# Refining a minibinder against ribosomal protein uL6

The starting design is an 87-residue helical minibinder directed at eukaryotic uL6, a protein of the large ribosomal subunit.

Target sequence: MRTINANQSVKIPEGIDVTVNKRIIVVKGPRGSLERNFKHLAVDIYLKGPRLLTVEKWFGTKKELAAVRTICTHVENMIKGVTKGFLYKMRAVYAHFPINCVTSENNSLIEIRNFLGEKYIRRVKMSPGVTITNSKQKDELIVEGNDIEKVSRSGIIYYIYLFIIFMI

Starting binder: DDFKKLRKELIEAFEKFVDAIDNGSEDGSKAVKELFKLMRKALKAAKSEERKKLIRKFMKTIWKLIAALFGDDEEDFDDFLERFEEQ

Folding the sequences together gives this model.
């Protein structure tokens, strides 16, 4: 089943510069710039005006139409990233096994010690542009950066480790 | 212990998920489905309502972060979980 045309647009706020070149999108704002390559998706991406980025697919399958929405969400998140950034406060829920989370000097590495009763240390390296610090509140980590995809990756890894430890 | 076997499967599924997101593999959605399948097994195996509540809290938090990672906001977690529990 195919749809004749589907399109969705993202409104670009003042002070944000968005450029599109062959499905590579660059978003520049006060906090920096982000770039995302969508060449793997068979959709049309273009600026329909100075402040309107449009994603379009002609005769698209259900999967291809879902890609139209997904790209728009990524662009909206890129805009938020370069204006406000993303900050997640991650709290630990312990299930009788202590976990020591230690950040490195550059706030770019977290060490999870005492994982599953094992003696070796699991290390999670932050993506470029993502920092992790200890909060003033006990058992809370702060992960922040401009790229929601990279920030969310750190959160997922941390909570899945906690979930696995909880199941002991 | 039933949880030892499930924990081992969950670690394996988690490692495949991390590989998929780091390498841009098309198997990312399969890895997500497997993770939630295993978490659902943990939910069904939980013996107390307090433990079930904690497992649901973990699943909801992980779901929100995965949705943010993939830019997918079509399905609410509560709707997703309800559909999953019917199976």
């Amino acid at each position: 089943m195919r749809t004749i045309n589907a399109n969705q647009s993202v409104k670009i706020p003042e002070g944000i510069d968005v450029t599109v070149n062959k499905r590579i999108i660059v978003v520049k704002g006060p906090r920096g710039s982000l770039e995302r390559n969508f060449k793997h998706l068979a959709v049309d991406i273009y600026l329909k005006g100075p402040r309107l980025l449009t994603v379009e697919k002609w005769f698209g399958t259900k999967k291809e139409l879902a890609a139209v929405r997904t790209i728009c969400t990524h662009v909206e998140n890129m805009i938020k990233g370069v204006t406000k950034g993303f900050l997640y406060k991650m709290r630990a829920v312990y299930a009788h096994f202590p976990i020591n989370c230690v950040t490195s000097e550059n706030n770019s590495l977290i060490e999870i010690r005492n994982f599953l009763g094992e003696k070796y240390i699991r290390r999670v390296k932050m993506s470029p542009g993502v920092t992790i610090t200890n909060s003033k509140q006990k058992d809370e980590l702060i992960v922040e950066g401009n790229d929601i995809e990279k920030v969310s990756r750190s959160g997922i890894i941390y909570y899945i480790y906690l979930f696995i430890i909880f199941m002991i | 212990d039933d949880f030892k076997k499930l924990r081992k499967e969950l670690i394996e599924a988690f490692e495949k998920f991390v590989d998929a997101i780091d390498n841009g593999s098309e198997d990312g959605s399969k890895a997500v489905k497997e993770l939630f399948k295993l978490m659902r097994k943990a939910l069904k195996a939980a013996k107390s309502e307090e433990r079930k509540k904690l497992i649901r809290k973990f699943m909801k938090t992980i779901w929100k972060l995965i949705a943010a990672l993939f830019g997918d906001d079509e399905e609410d977690f509560d709707d997703f979980l309800e559909r999953f529990e019917e199976q």

Binder helices 1 and 3, with some help from helix 2, lie against a largely hydrophobic target helix running from about I148 to F166. Binder F14 and F58 sit among its aliphatic and aromatic side chains, while binder D22 forms a salt bridge with target R153.

Every structure here, and every gain, loss or tie in binding, is a computational estimate rather than a measurement. Each step makes substitutions in the parent, meaning the best design so far.

## 1. R51Y/I66F

The predicted verdict on R51Y/I66F is reduced binding. In the parent, these helix 3 residues rest on target F166 and I156, respectively. Two new aromatic rings may be hard to accommodate, but the variant cannot be placed reliably, so the cause stays open. The parent is kept.

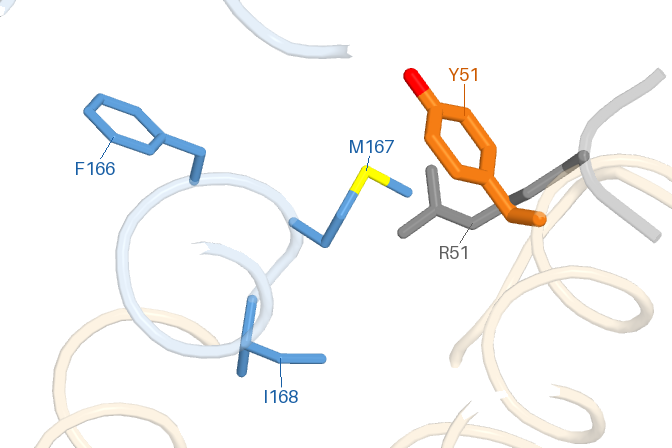
R51Y near target F166, M167 and I168, with the old side chain gray, the new one orange and target residues blue. In every panel, a dashed line is a polar contact in that particular model; the text follows the consensus of the predictions, so the two can differ.

## 2. L6R/E74D

Scoring L6R/E74D suggests poorer binding, and the pair is dropped. Binder L6, in helix 1, touches target M167, while binder E74 lies in a loop without a stable contact. A charge may suit the methionine less than leucine does, though the uncertain pose cannot confirm this.

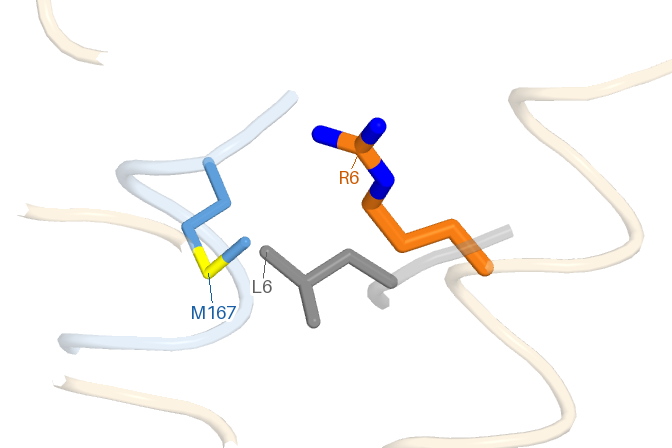
L6R beside target M167, with the variant laid onto the parent's pose.

## 3. L54F/T61M

Relative to the parent, L54F/T61M seems to disfavor complex formation. On helix 3, L54 meets target V93 and F166, and T61 meets target Y159. Both replacements are larger and could crowd this face, but no dependable pose emerges to show it. The starting design remains the parent.

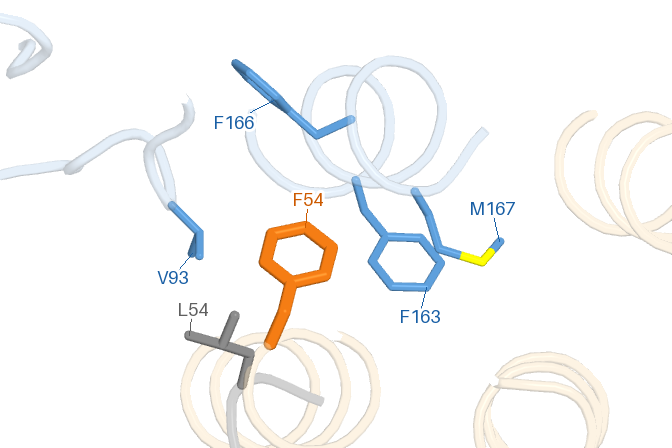
L54F near target V93, F163, F166 and M167.

## 4. L69Y

Against the target, the L69Y variant is predicted to perform far better than the parent. Near the end of helix 3, leucine lies against target E149 and I156, whereas tyrosine lies against E149 and R153. A broad ring with a polar tip plausibly suits these long, charged side chains better. L69Y is carried forward.

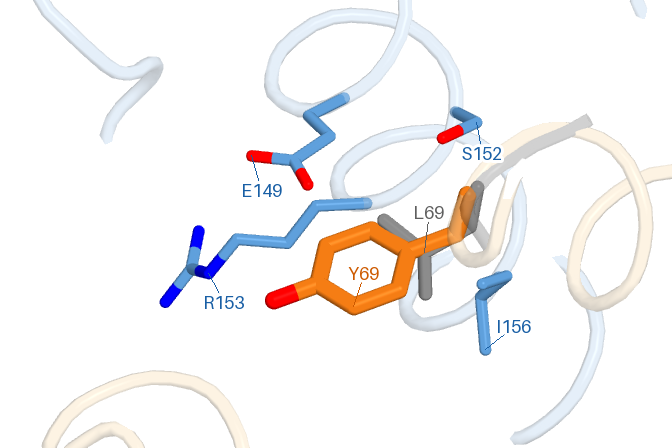
L69Y among target E149, S152, R153 and I156.

## 5. F58Y/F77N

The F58Y/F77N change is expected to help binding. In helix 3, Y58 keeps phenylalanine's contacts with target Y159, L162 and F163, gives up those with Y94 and F166, and adds a hydrogen bond to the V93 backbone. Binder position 77, in helix 4, has no lasting contact before or after.

The hydrogen bond is the likeliest explanation, although neither substitution is tested alone. Both enter the parent.

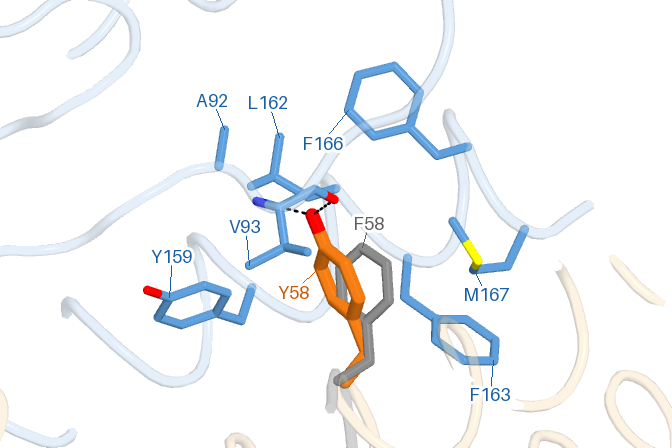
F58Y with target V93, Y159, L162, F163 and F166.

## 6. D22Q/D72G

The modelled status of D22Q/D72G is affinity greatly diminished versus the parent. Neutral Q22 only grazes target R153, where the helix 1 aspartate forms a salt bridge. Binder loop position 72 is marginal to the interface either way. Losing the charge pair probably matters, though glycine could also loosen the loop. Neither substitution is kept.

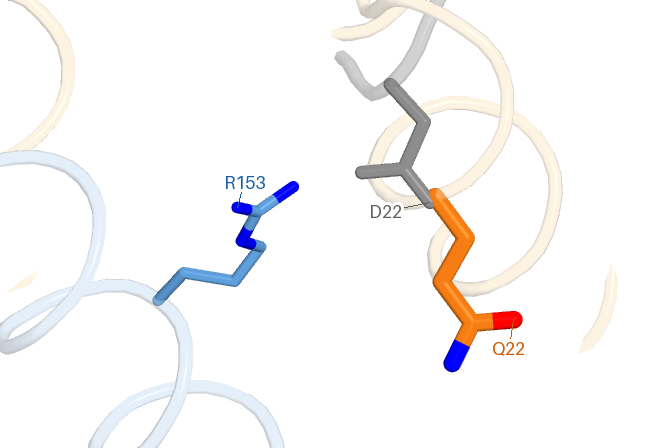
D22Q beside target R153.

## 7. R7L

The computed verdict on R7L is reduced binding, so arginine stays. From helix 1, R7 reaches target I164 and I168, while leucine touches M167 instead. Binder F70 also loses its backbone hydrogen bond to target H74. Even beside hydrophobic residues, arginine's reach may be worth more than leucine's nonpolar surface.

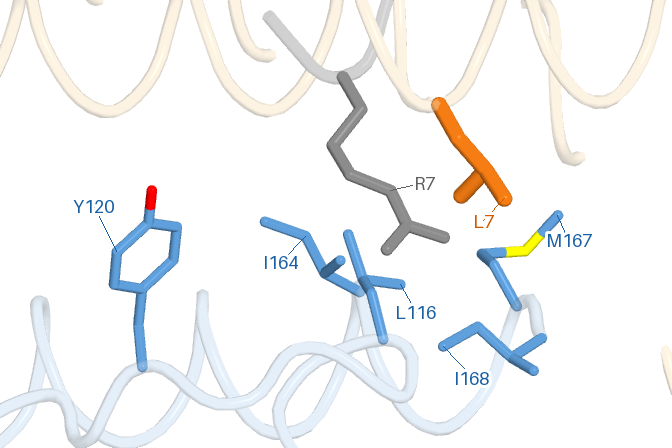
R7L near target I164, M167 and I168.

## 8. R7L/G24D

Scoring R7L/G24D suggests poorer binding. This time binder L7 only brushes target I164, M167 and I168, and binder loop position 24 gains no stable contact as aspartate. The result fits step 7, with no sign that G24D offsets the loss of arginine. The parent stands.

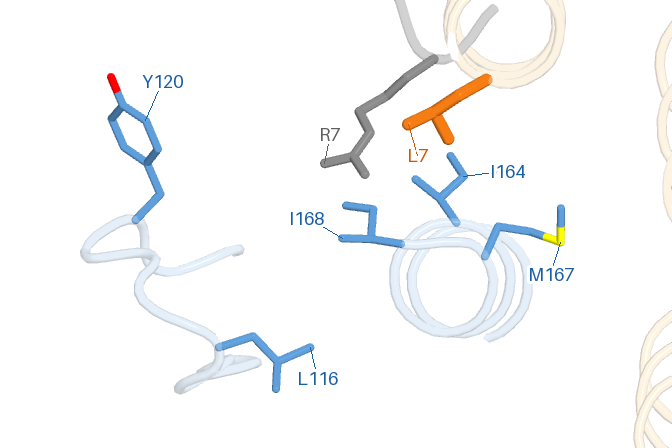
R7L in the double variant, near target I164, M167 and I168.

## 9. I21E/M39L

Relative to the parent, I21E/M39L is predicted to strongly disfavor complex formation and is discarded. I21 in helix 1 leans on target R153, and M39 in helix 2 on target F163. Glutamate near arginine looks attractive, but it sacrifices nonpolar surface and adds a charge beside binder D22. Without a trustworthy pose, either substitution could be responsible.

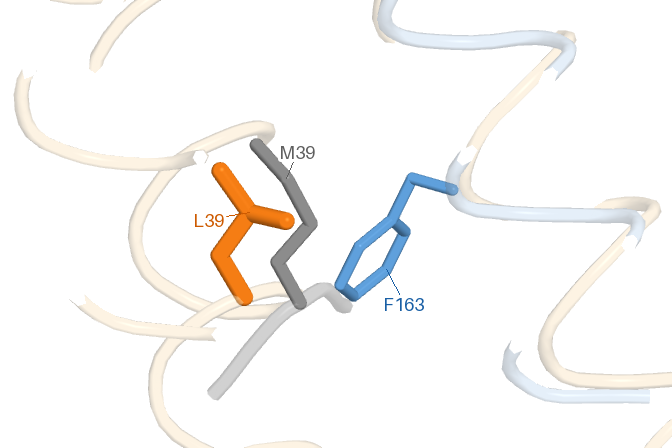
M39L beside target F163.

## 10. V18D/I62L

Against the target, the V18D/I62L variant is modelled as performing worse than the parent. In helix 1, D18 trades valine's contact with target I157 for a salt bridge to R153. In helix 3, L62 keeps target I160 but moves from Y159 to I156, and binder L65 also loses Y159. The new charge pair apparently cannot repay the altered packing, and the parent is retained.

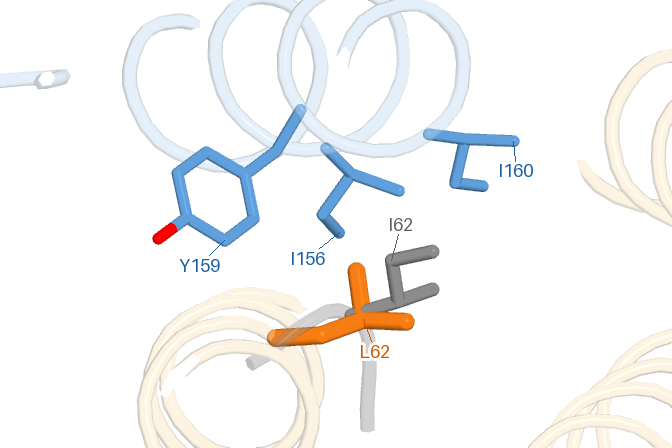
I62L among target I156, Y159 and I160.

## 11. F84V/Q87D

The F84V/Q87D change is predicted to be about neutral for binding. Neither of these C-terminal binder positions holds a stable contact in the parent. V84 now meets target L87 and Y88, and D87 skims target K89. These peripheral contacts seem to add little, and the pair is not adopted.

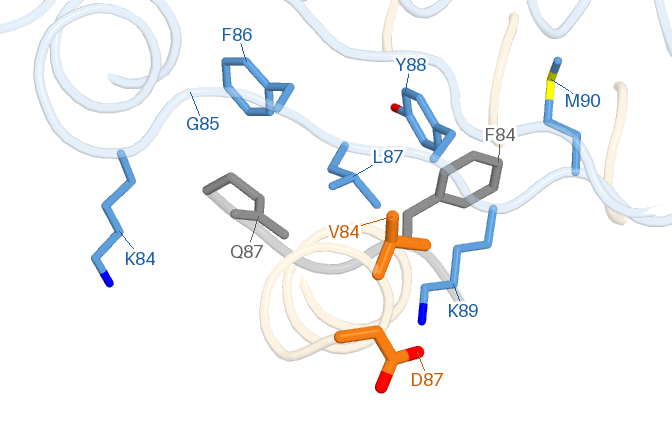
F84V/Q87D near target L87, Y88 and K89.

## 12. L65F/E75P

The computed status of L65F/E75P is affinity improved over the parent. In helix 3, F65 preserves leucine's contacts with target S152, G155, I156 and Y159 and extends to Y88. Binder loop position 75, previously without a stable contact, lightly touches target Y88 and I148 as proline.

The ring may fill space beside the small G155, and proline may stiffen the loop, but their effects cannot be separated. Both are carried forward.

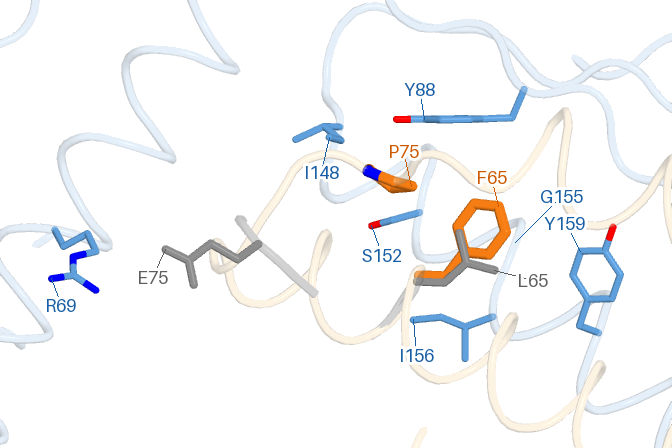
L65F/E75P near target Y88, I148, S152, G155, I156 and Y159.

## 13. A42L/D73S

The predicted verdict on A42L/D73S is reduced binding. L42, in helix 2, reaches the same target residues as alanine, F163 and M167, while binder loop position 73 loses a faint contact with target T73.

Elsewhere, three interactions of the current parent disappear: binder L6 with target M167, the R7 salt bridge to target E118, and the R51 hydrogen bond to the target F166 backbone. Leucine's bulk may push this end of the interface apart. The pair is dropped.

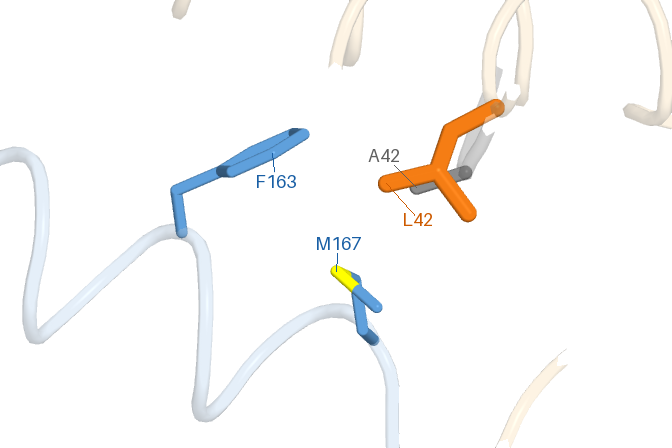
A42L against target F163 and M167.

## 14. G71D/F84L

Scoring G71D/F84L suggests essentially unchanged binding. Binder loop position 71 loses its light contacts with target T70, T73 and H74. The pose shifts, and helix 4 position 84 goes from grazing target V93 to meeting L87, K89 and I142, with a backbone hydrogen bond to L87. Binder R7 exchanges its E118 salt bridge for a hydrogen bond to the target I168 backbone. Gains and losses appear to cancel, and the parent stays.

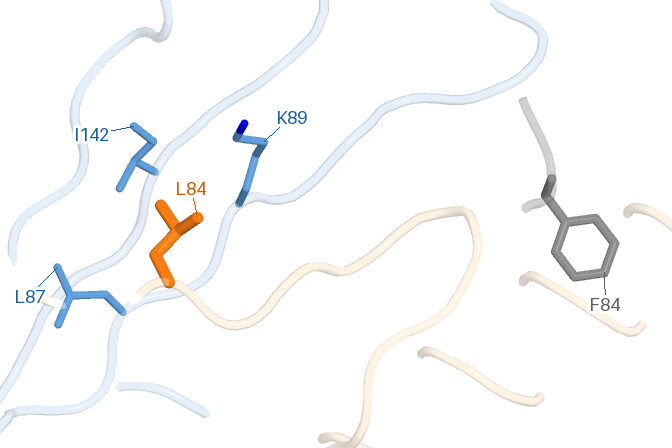
F84L near target L87, K89 and I142, with the parent binder laid onto the new pose.

## 15. R7Y/I55V

Relative to the parent, R7Y/I55V seems to disfavor complex formation. Binder Y7 touches target I164 and I168 but cannot form the salt bridge to E118, and binder L10 loses I164. In helix 3, V55 keeps target F163 and adds F166. Removing arginine is again a plausible cause, though I55V may contribute. Neither is kept.

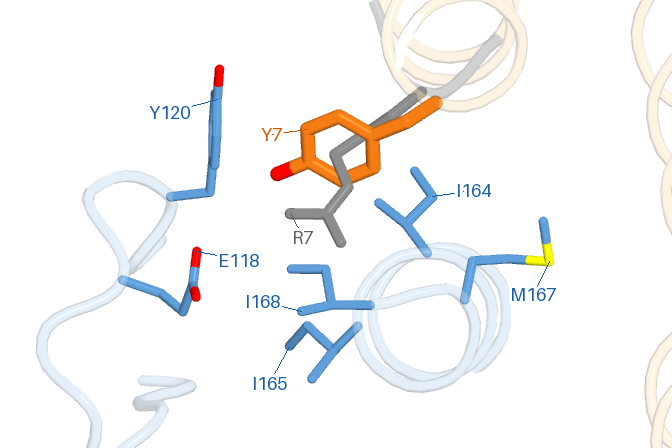
R7Y near target E118, I164, M167 and I168.

## The resulting design

The best design comes from step 12 and carries F58Y/L65F/L69Y/E75P/F77N. It is predicted to bind far better than the start, with a confidently modelled interface.

Final binder: DDFKKLRKELIEAFEKFVDAIDNGSEDGSKAVKELFKLMRKALKAAKSEERKKLIRKYMKTIWKFIAAYFGDDEPDNDDFLERFEEQ

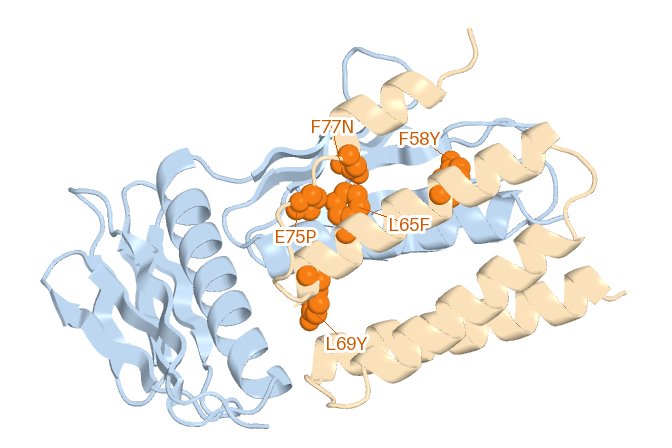
The final complex, with the target pale blue, the binder pale orange and side chains that differ from the start as orange spheres.

## What the target wants

The predictions favor a hydrophobic face, including binder L10, F14, M39, I55 and I62, covering the target helix from I156 to I164. They also favor aromatics at particular helix 3 positions. The clearest case is Y69 beside target E149, the only gain from a lone substitution. Binder Y58, bonded to the target V93 backbone, and F65, reaching target Y88, each come with a second substitution.

At the edges, the models prefer an acidic binder residue 22 facing target R153, and a long, basic residue 7 able to reach target I164 and E118.

Variants that add bulk at binder positions 42, 54, 61 or 66, or charge at 6, 18 or 21, are predicted to bind worse, although all are paired changes. Extra contacts from binder position 84 bring no computed gain, so a new contact alone is a poor reason to keep a substitution.